# Designing a nanobody against a bacterial VOC family protein

The target is a bacterial protein of the VOC family.

Target sequence: MATGDFCHIQFSSTDLDKTKTFFTEIFGWTFQDIPGFETYGMFQTPNRLGGGVDVSDRADPPSDQGPILHIEVDDIDATLAKVNEMGGKTVSPKMKISDEFGYAALFLDNVGNRFGLWSA

Starting nanobody, numbered sequentially along the chain: EVQLVESGGGLVQPGGSLRLSCAASGYTEGIYFMGWYRQAPGKGREFVAAIIGFAVILYADSVKGRFTISRDNSKNTVYLQMNSLRAEDTAVYYCAALAQDDGSLDYWGQGTQVTVSS

All structures and binding effects described here come from prediction, not from measurement.

## Step 1: Ala99Asp

The binder's Ala99, in CDR3, has no lasting contact with the target. The predicted affinity with Ala99Asp is about equal to that of the starting design, which remains the working design. The aspartate finds no partner either. Two hydrogen bonds disappear elsewhere at no evident cost: binder Tyr32 to the backbone of target Gly51, and the binder's Gln100 backbone to target Arg48.

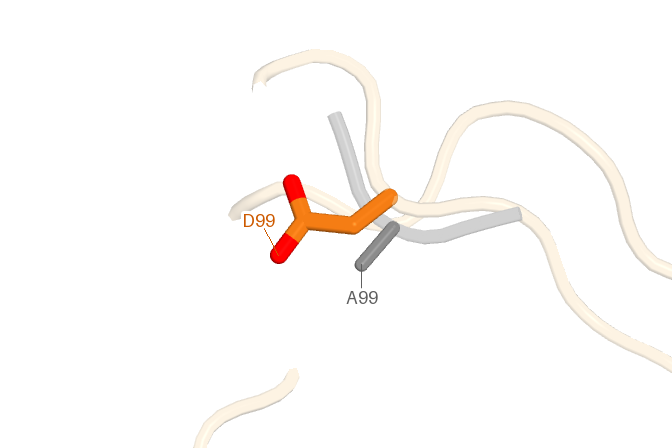
Ala99Asp, with the old side chain in gray and the new in orange; target residues, blue in these close-ups, are too distant to appear. Dashes in these pictures mark polar contacts in a single prediction; some don't hold up in repeat predictions, and the text doesn't count them.

## Step 2: Asp101Ala

The binder's Asp101, also in CDR3, hydrogen-bonds through its backbone to target Arg48. With Asp101Ala, the working design is predicted to be roughly matched as a binder, so it stays. Ala101 rests against target Gln44. The binder's Gln100 loses its bond to Arg48, while its Ser104 backbone gains one to target Gln32, suggesting that this loop can trade one polar contact for another.

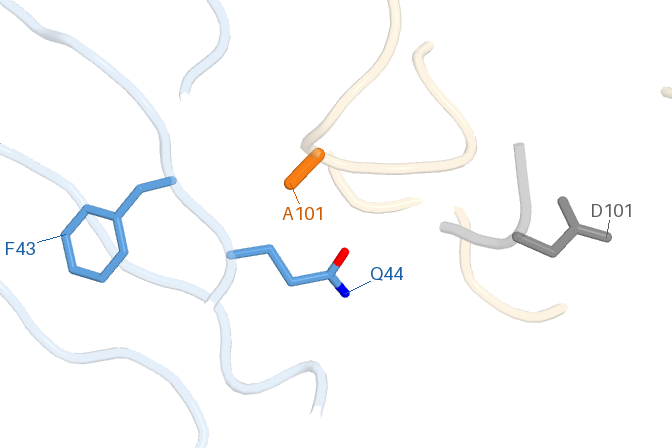
Asp101Ala near target Phe43 and Gln44, with the old binder laid onto the new pose.

## Step 3: Leu58Met, Asp101Ile and Gly103Leu

The binder's Leu58, in CDR2, lies against target Phe37 and Tyr40. In CDR3, Asp101 has its backbone bond to Arg48, and Gly103 grazes target Gln32. These changes render the binder less potent in the prediction and are dropped. The variant cannot be placed reliably on the target, leaving no contacts to show which change is responsible.

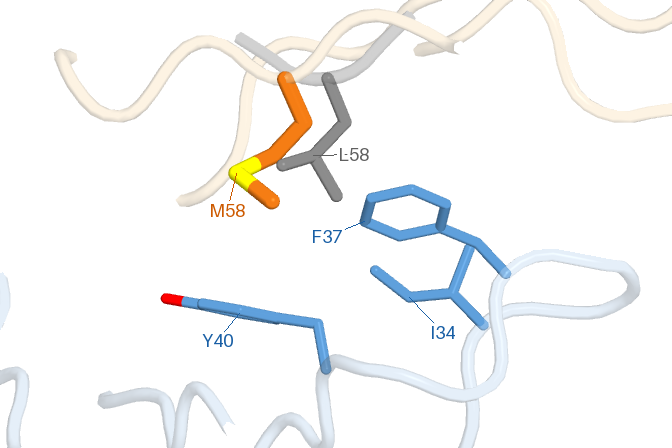
Leu58Met with target Ile34, Phe37 and Tyr40.

## Step 4: Phe33Ile

The binder's Phe33, in CDR1, sits against the hydrophobic side chains of target Ile34 and Met42. The computed affinity with Phe33Ile trails that of the working design, and phenylalanine stays. No dependable binding arrangement emerges. Isoleucine is also hydrophobic, so this patch probably needs the reach and flat face of the ring as well.

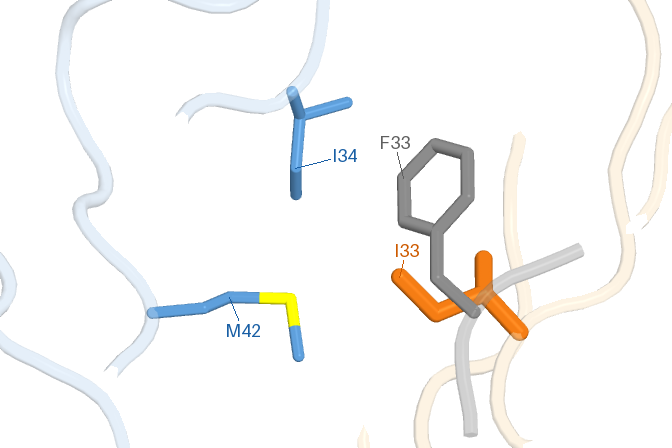
Phe33Ile with target Ile34 and Met42.

## Step 5: Tyr32Leu, Leu58Phe and Leu105Tyr

The binder's Tyr32, in CDR1, contacts target His8 and Gly50 and hydrogen-bonds to His8 and the Gly51 backbone. Leu58 meets target Phe37 and Tyr40, while Leu105 in CDR3 has no regular partner. Against this variant, the working design is expected to be by far the better binder, and it stands. The variant's position on the target is uncertain. Lost tyrosine hydrogen bonds or crowding at position 58 could contribute, but neither is isolated.

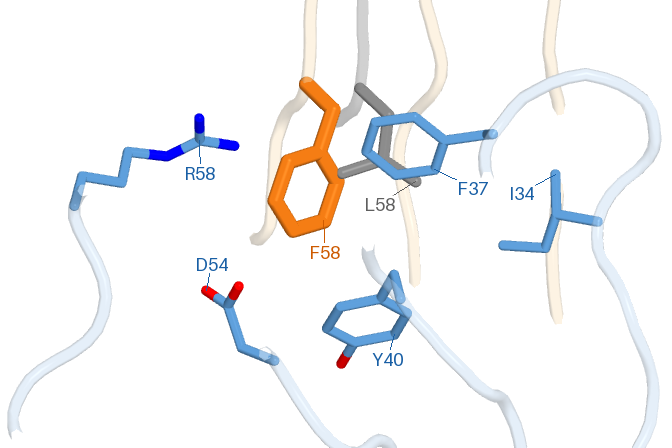
Leu58Phe with target Ile34, Phe37, Tyr40, Asp54 and Arg58.

## Step 6: Tyr32Asn, Ile52Val and Leu98Met

The binder's Tyr32 engages target His8, Gly50 and Gly51. Ile52 in CDR2 touches target Tyr40 and Met42, and Leu98 in CDR3 touches target Gln32 and Met42. Together these changes make the binder more potent in the model, and the variant becomes the working design.

Asn32 hydrogen-bonds to target Gln32 and leans on Met42. Val52 keeps the Met42 contact, and Met98 keeps both of leucine's partners. Elsewhere, the binder's Phe54 reaches target Met1, its Ala99 backbone bonds to Gln32, and its Gln100 exchanges the Arg48 bond for contact with Gln44. Better pairing with Gln32, whose amide both donates and accepts hydrogen bonds, may explain the gain, though no single change can be credited.

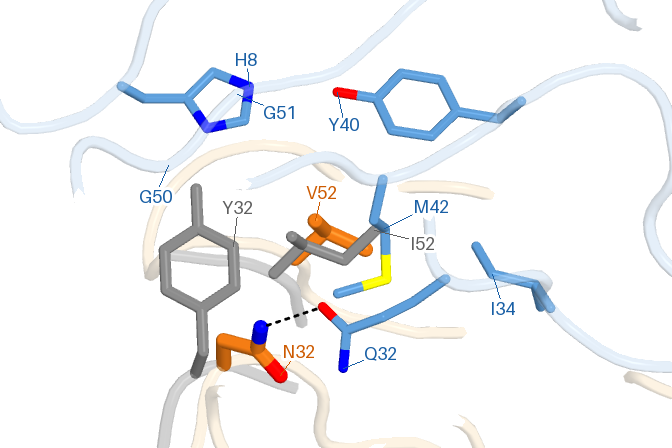
Tyr32Asn and Ile52Val with target His8, Gln32, Tyr40, Met42 and neighboring residues.

## Step 7: Phe54Val

The binder's Phe54, in CDR2, touches Met1 at the start of the target chain. Phe54Val gives about the same predicted affinity as the working design and is not adopted. Valine contacts target Cys7 instead. One small hydrophobic contact seems to substitute for another, so the ring appears dispensable.

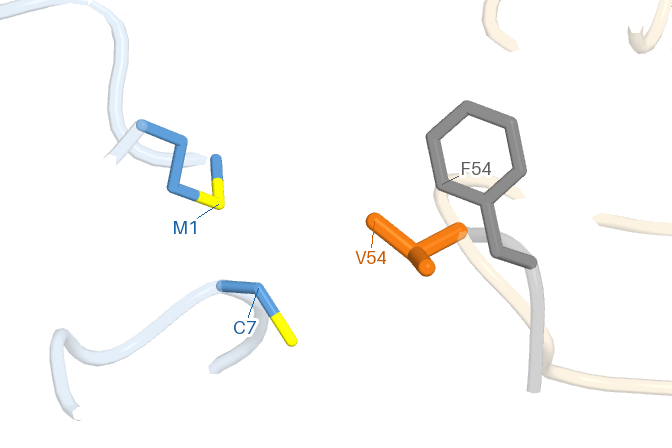
Phe54Val with target Met1 and Cys7.

## Step 8: Val52Thr

The binder's Val52 rests on target Met42. If Val52Thr goes ahead, the previous design is predicted to be the better binder, so valine stays. Threonine still touches Met42, but the binder's Asp102 loses a backbone bond to target Gln32. Threonine has nearly the shape of valine, so the likely cost is placing a hydroxyl against a nonpolar surface.

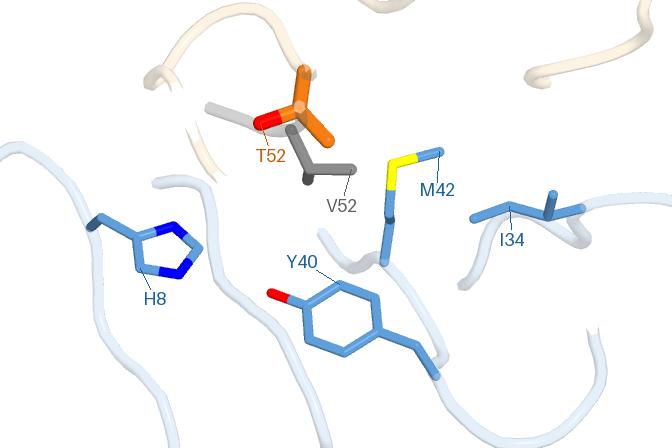
Val52Thr with target His8, Ile34, Tyr40 and Met42.

## Step 9: Ala99Ser, Gln100Ala and Asp102Glu

In the binder's CDR3, the backbones of Ala99 and Asp102 bond to target Gln32, and Gln100 lies against target Gln44. These changes leave the binder neither clearly more nor less potent in the prediction, and none is kept. Ser99 preserves the backbone bond, Ala100 only brushes Gln32 and Gln44, and Glu102 has no persistent contact. These side chains seem to contribute little, although opposing effects could cancel.

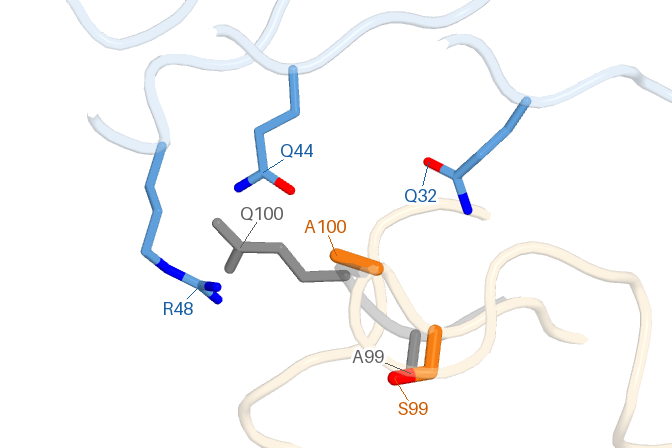
Gln100Ala and Ala99Ser with target Gln32, Gln44 and Arg48.

## Step 10: Phe54Asn, Val56Leu and Asp101Asn

The binder's Phe54 touches target Met1, Val56 in CDR2 sits against target His8 and Tyr40, and Asp101 now just skims target Gln32 and Gln44. The modelled affinity with these changes falls far below that of the working design, and they are discarded. Leu56 keeps both partners, Asn54 hardly reaches Met1, and Asn101 stays at the edge of Gln44. The binder's Asp102 loses its backbone bond to Gln32. These modest shifts do not explain so large a drop.

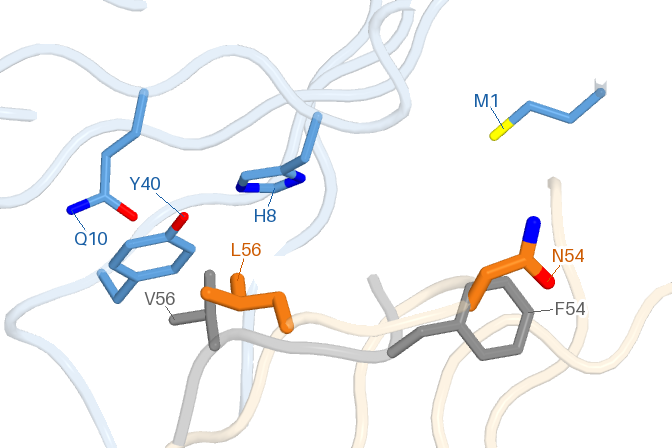
Val56Leu and Phe54Asn with target Met1, His8, Gln10 and Tyr40.

## Step 11: Gly53Asp

The binder's Gly53, in CDR2, has no side chain and no sustained target contact. With Gly53Asp, the working design is predicted to be outperformed, and the change carries forward. Asp53 lies against target His8 and hydrogen-bonds to it, while the binder's Gly103 gains a backbone-to-backbone bond with target Asp33. A carboxylate is a good acceptor for a histidine ring's NH, and it probably restores an interaction that left with the binder's Tyr32.

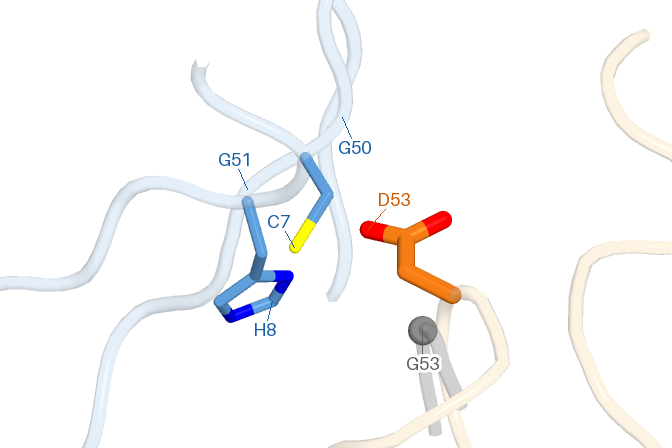
Gly53Asp with target Cys7, His8, Gly50 and Gly51.

## Step 12: Asp106Val

The binder's Asp106, late in CDR3, has no consistent partner on the target. Asp106Val renders the binder more potent by prediction and joins the working design. Valine settles against target Pro35, whose nonpolar ring likely suits it better than a charged group.

The rest of CDR3 adjusts, which may also contribute. Met98 shifts from target Gln32 to Ile34. Gly103 takes over from Asp102 in making a backbone bond to Gln32, and Ser104 replaces Gly103 as the partner of the target's Asp33 backbone.

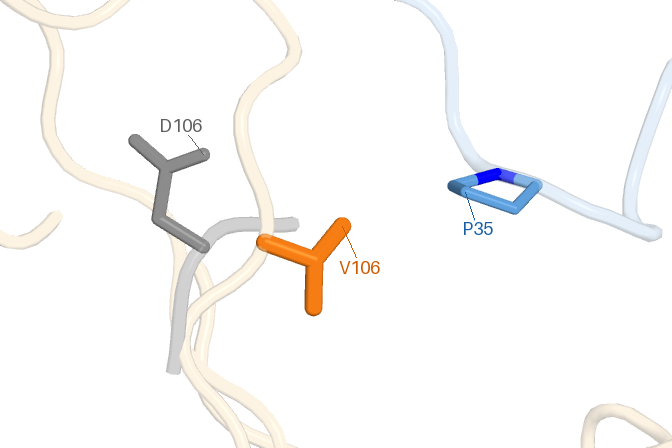
Asp106Val with target Pro35.

## Step 13: Phe33Gly, Asp53Leu and Ser104Asp

The binder's Phe33 covers target Ile34 and Met42. Asp53 bonds to His8 and now also touches Gly50 and bonds to the Gly51 backbone, while Ser104 bonds to the target's Asp33 backbone. The expected affinity with these changes lags far behind that of the working design, which is retained.

Gly33 makes no stable contact. Leu53 touches target His8, Tyr40 and Met42 without hydrogen bonding, and Asp104 rests on target Gln32. The binder's Val52 and Phe54 gain contacts, but Val56 leaves His8, Gly103 loses its Gln32 bond, and Asp101 loses a salt bridge it had formed with Arg48. Removing both the ring and the aspartate's bonds plausibly drives the decline, consistent with steps 4 and 11.

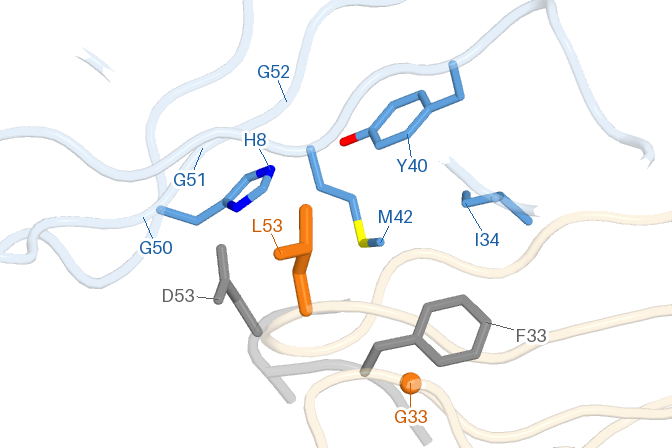
Asp53Leu and Phe33Gly with target His8, Ile34, Tyr40, Met42 and Gly50 to Gly52.

## Step 14: Gly103Pro

The binder's Gly103 hydrogen-bonds through its backbone to target Gln32. Should Gly103Pro go ahead, the previous design is computed to bind better, so glycine remains. Proline touches target Thr30 and Gln32, but the bond is gone, as is Ser104's bond to the target's Asp33 backbone. The binder's Met98 moves from Ile34 to Met42, and its Glu29 gains a salt bridge with Arg48. Proline lacks a backbone NH and restricts the loop, which probably outweighs the new contacts.

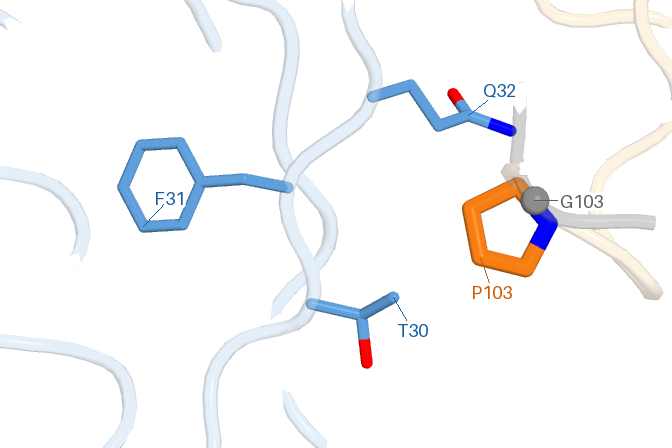
Gly103Pro with target Thr30, Phe31 and Gln32.

## Step 15: Val56Met

The binder's Val56 sits against target His8 and Tyr40. Val56Met leaves the predicted binding potency about the same and is not carried forward. Methionine keeps both partners and extends to target Gln10, while the binder's Met98 adds contact with Met42. There seems to be room for a longer, flexible chain, but little reward for it.

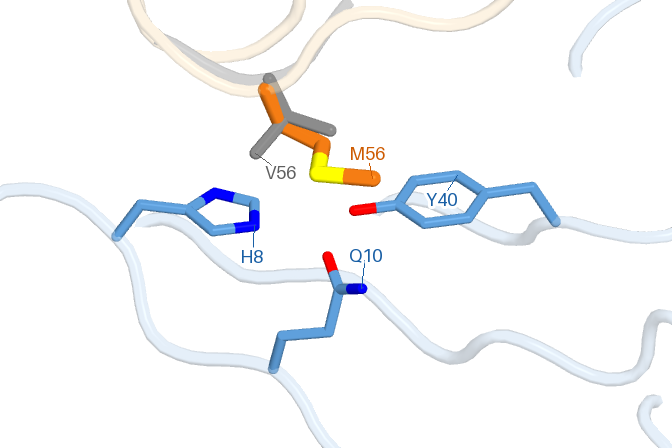
Val56Met with target His8, Gln10 and Tyr40.

## Step 16: Asn32His, Asp53Asn and Tyr59Ile

The binder's Asn32 bonds to target Gln32, Asp53 engages His8, Gly50 and Gly51, and Tyr59 in CDR2 lightly brushes target Phe37. The predicted affinity with these changes falls short of the working design's, so they are set aside.

His32 keeps the Gln32 bond and, like Met98, gains contact with target Met42. Ile59 stays marginal. Asn53 holds His8 but loses Gly50 and Gly51, and the binder's Ala99 and Ser104 lose their hydrogen bonds. The thinner polar network may be the cause, though the changes cannot be separated.

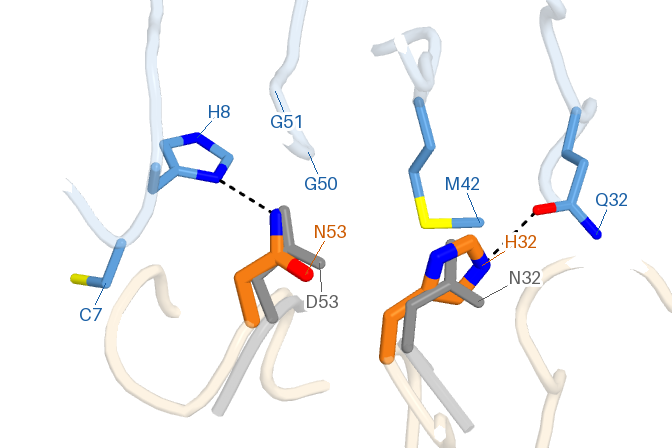
Asp53Asn and Asn32His with target His8, Gln32, Met42, Gly50 and Gly51.

## Step 17: Phe33His, Val52Pro and Val56Ile

The binder's Phe33 meets target Ile34 and Met42, Val52 meets Tyr40 and Met42, and Val56 meets His8 and Tyr40. The working design is predicted to bind far better than this variant and is kept. No trustworthy placement is found for the variant. A polar ring on the hydrophobic patch or a proline distorting CDR2 could be responsible, but neither is tested alone.

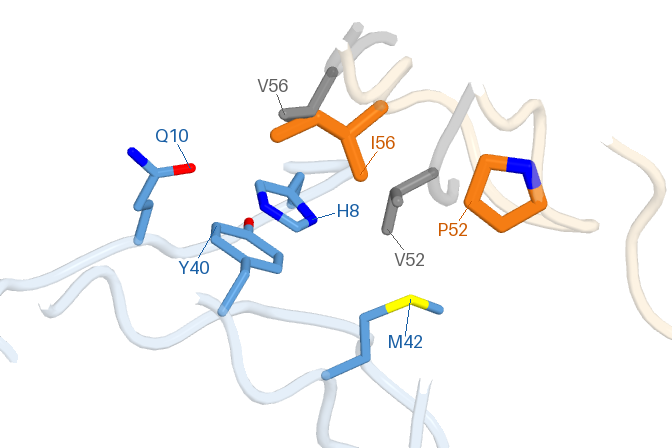
Val56Ile and Val52Pro with target His8, Gln10, Tyr40 and Met42.

## What this target wants from a binder

The best design is the one from step 12, carrying Tyr32Asn, Ile52Val, Gly53Asp, Leu98Met and Asp106Val. It is predicted to bind far better than the starting nanobody, with a confidently modelled interface.

Final sequence: EVQLVESGGGLVQPGGSLRLSCAASGYTEGINFMGWYRQAPGKGREFVAAIVDFAVILYADSVKGRFTISRDNSKNTVYLQMNSLRAEDTAVYYCAAMAQDDGSLVYWGQGTQVTVSS

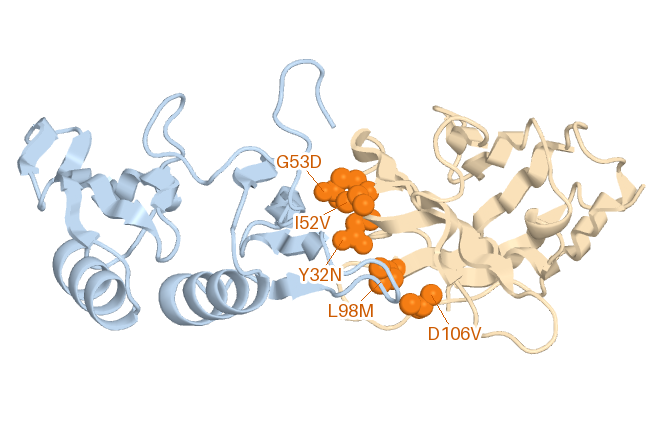
The final complex, with the target in pale blue, the binder in pale orange and the side chains that differ from the start as orange spheres.

The predictions favor nonpolar cover over the target's Ile34, Pro35, Phe37, Tyr40 and Met42. On the binder, that means phenylalanine at 33 and small hydrophobic side chains, here valine, at 52 and 106. Leu58, Met98 and the framework residues Tyr37 and Phe47 complete the cover, with Tyr37 also bonding to the Pro35 backbone. None of these four is tested alone.

Around this patch, the predictions favor well-placed hydrogen bonds. The binder's Asp53 pairs with target His8 and the Gly51 backbone. Target Gln32 bonds to the binder's Asn32 and to the backbones of Ala99 and Gly103, while Ser104 holds the target's Asp33 backbone. The binder's Asp101 forms a salt bridge with target Arg48, though its value is uncertain because alanine does about as well earlier on. Binder position 54 tolerates valine, and position 56 tolerates methionine.

The predictions disfavor a polar side chain at binder position 52, proline at 103 and giving up Phe33, since every variant without that residue fares worse. Replacing Asp53 also looks risky, although it is only replaced alongside other changes. Extra contacts do not by themselves raise predicted affinity: the clearest gains come where an unused position receives a side chain that matches the target residue facing it.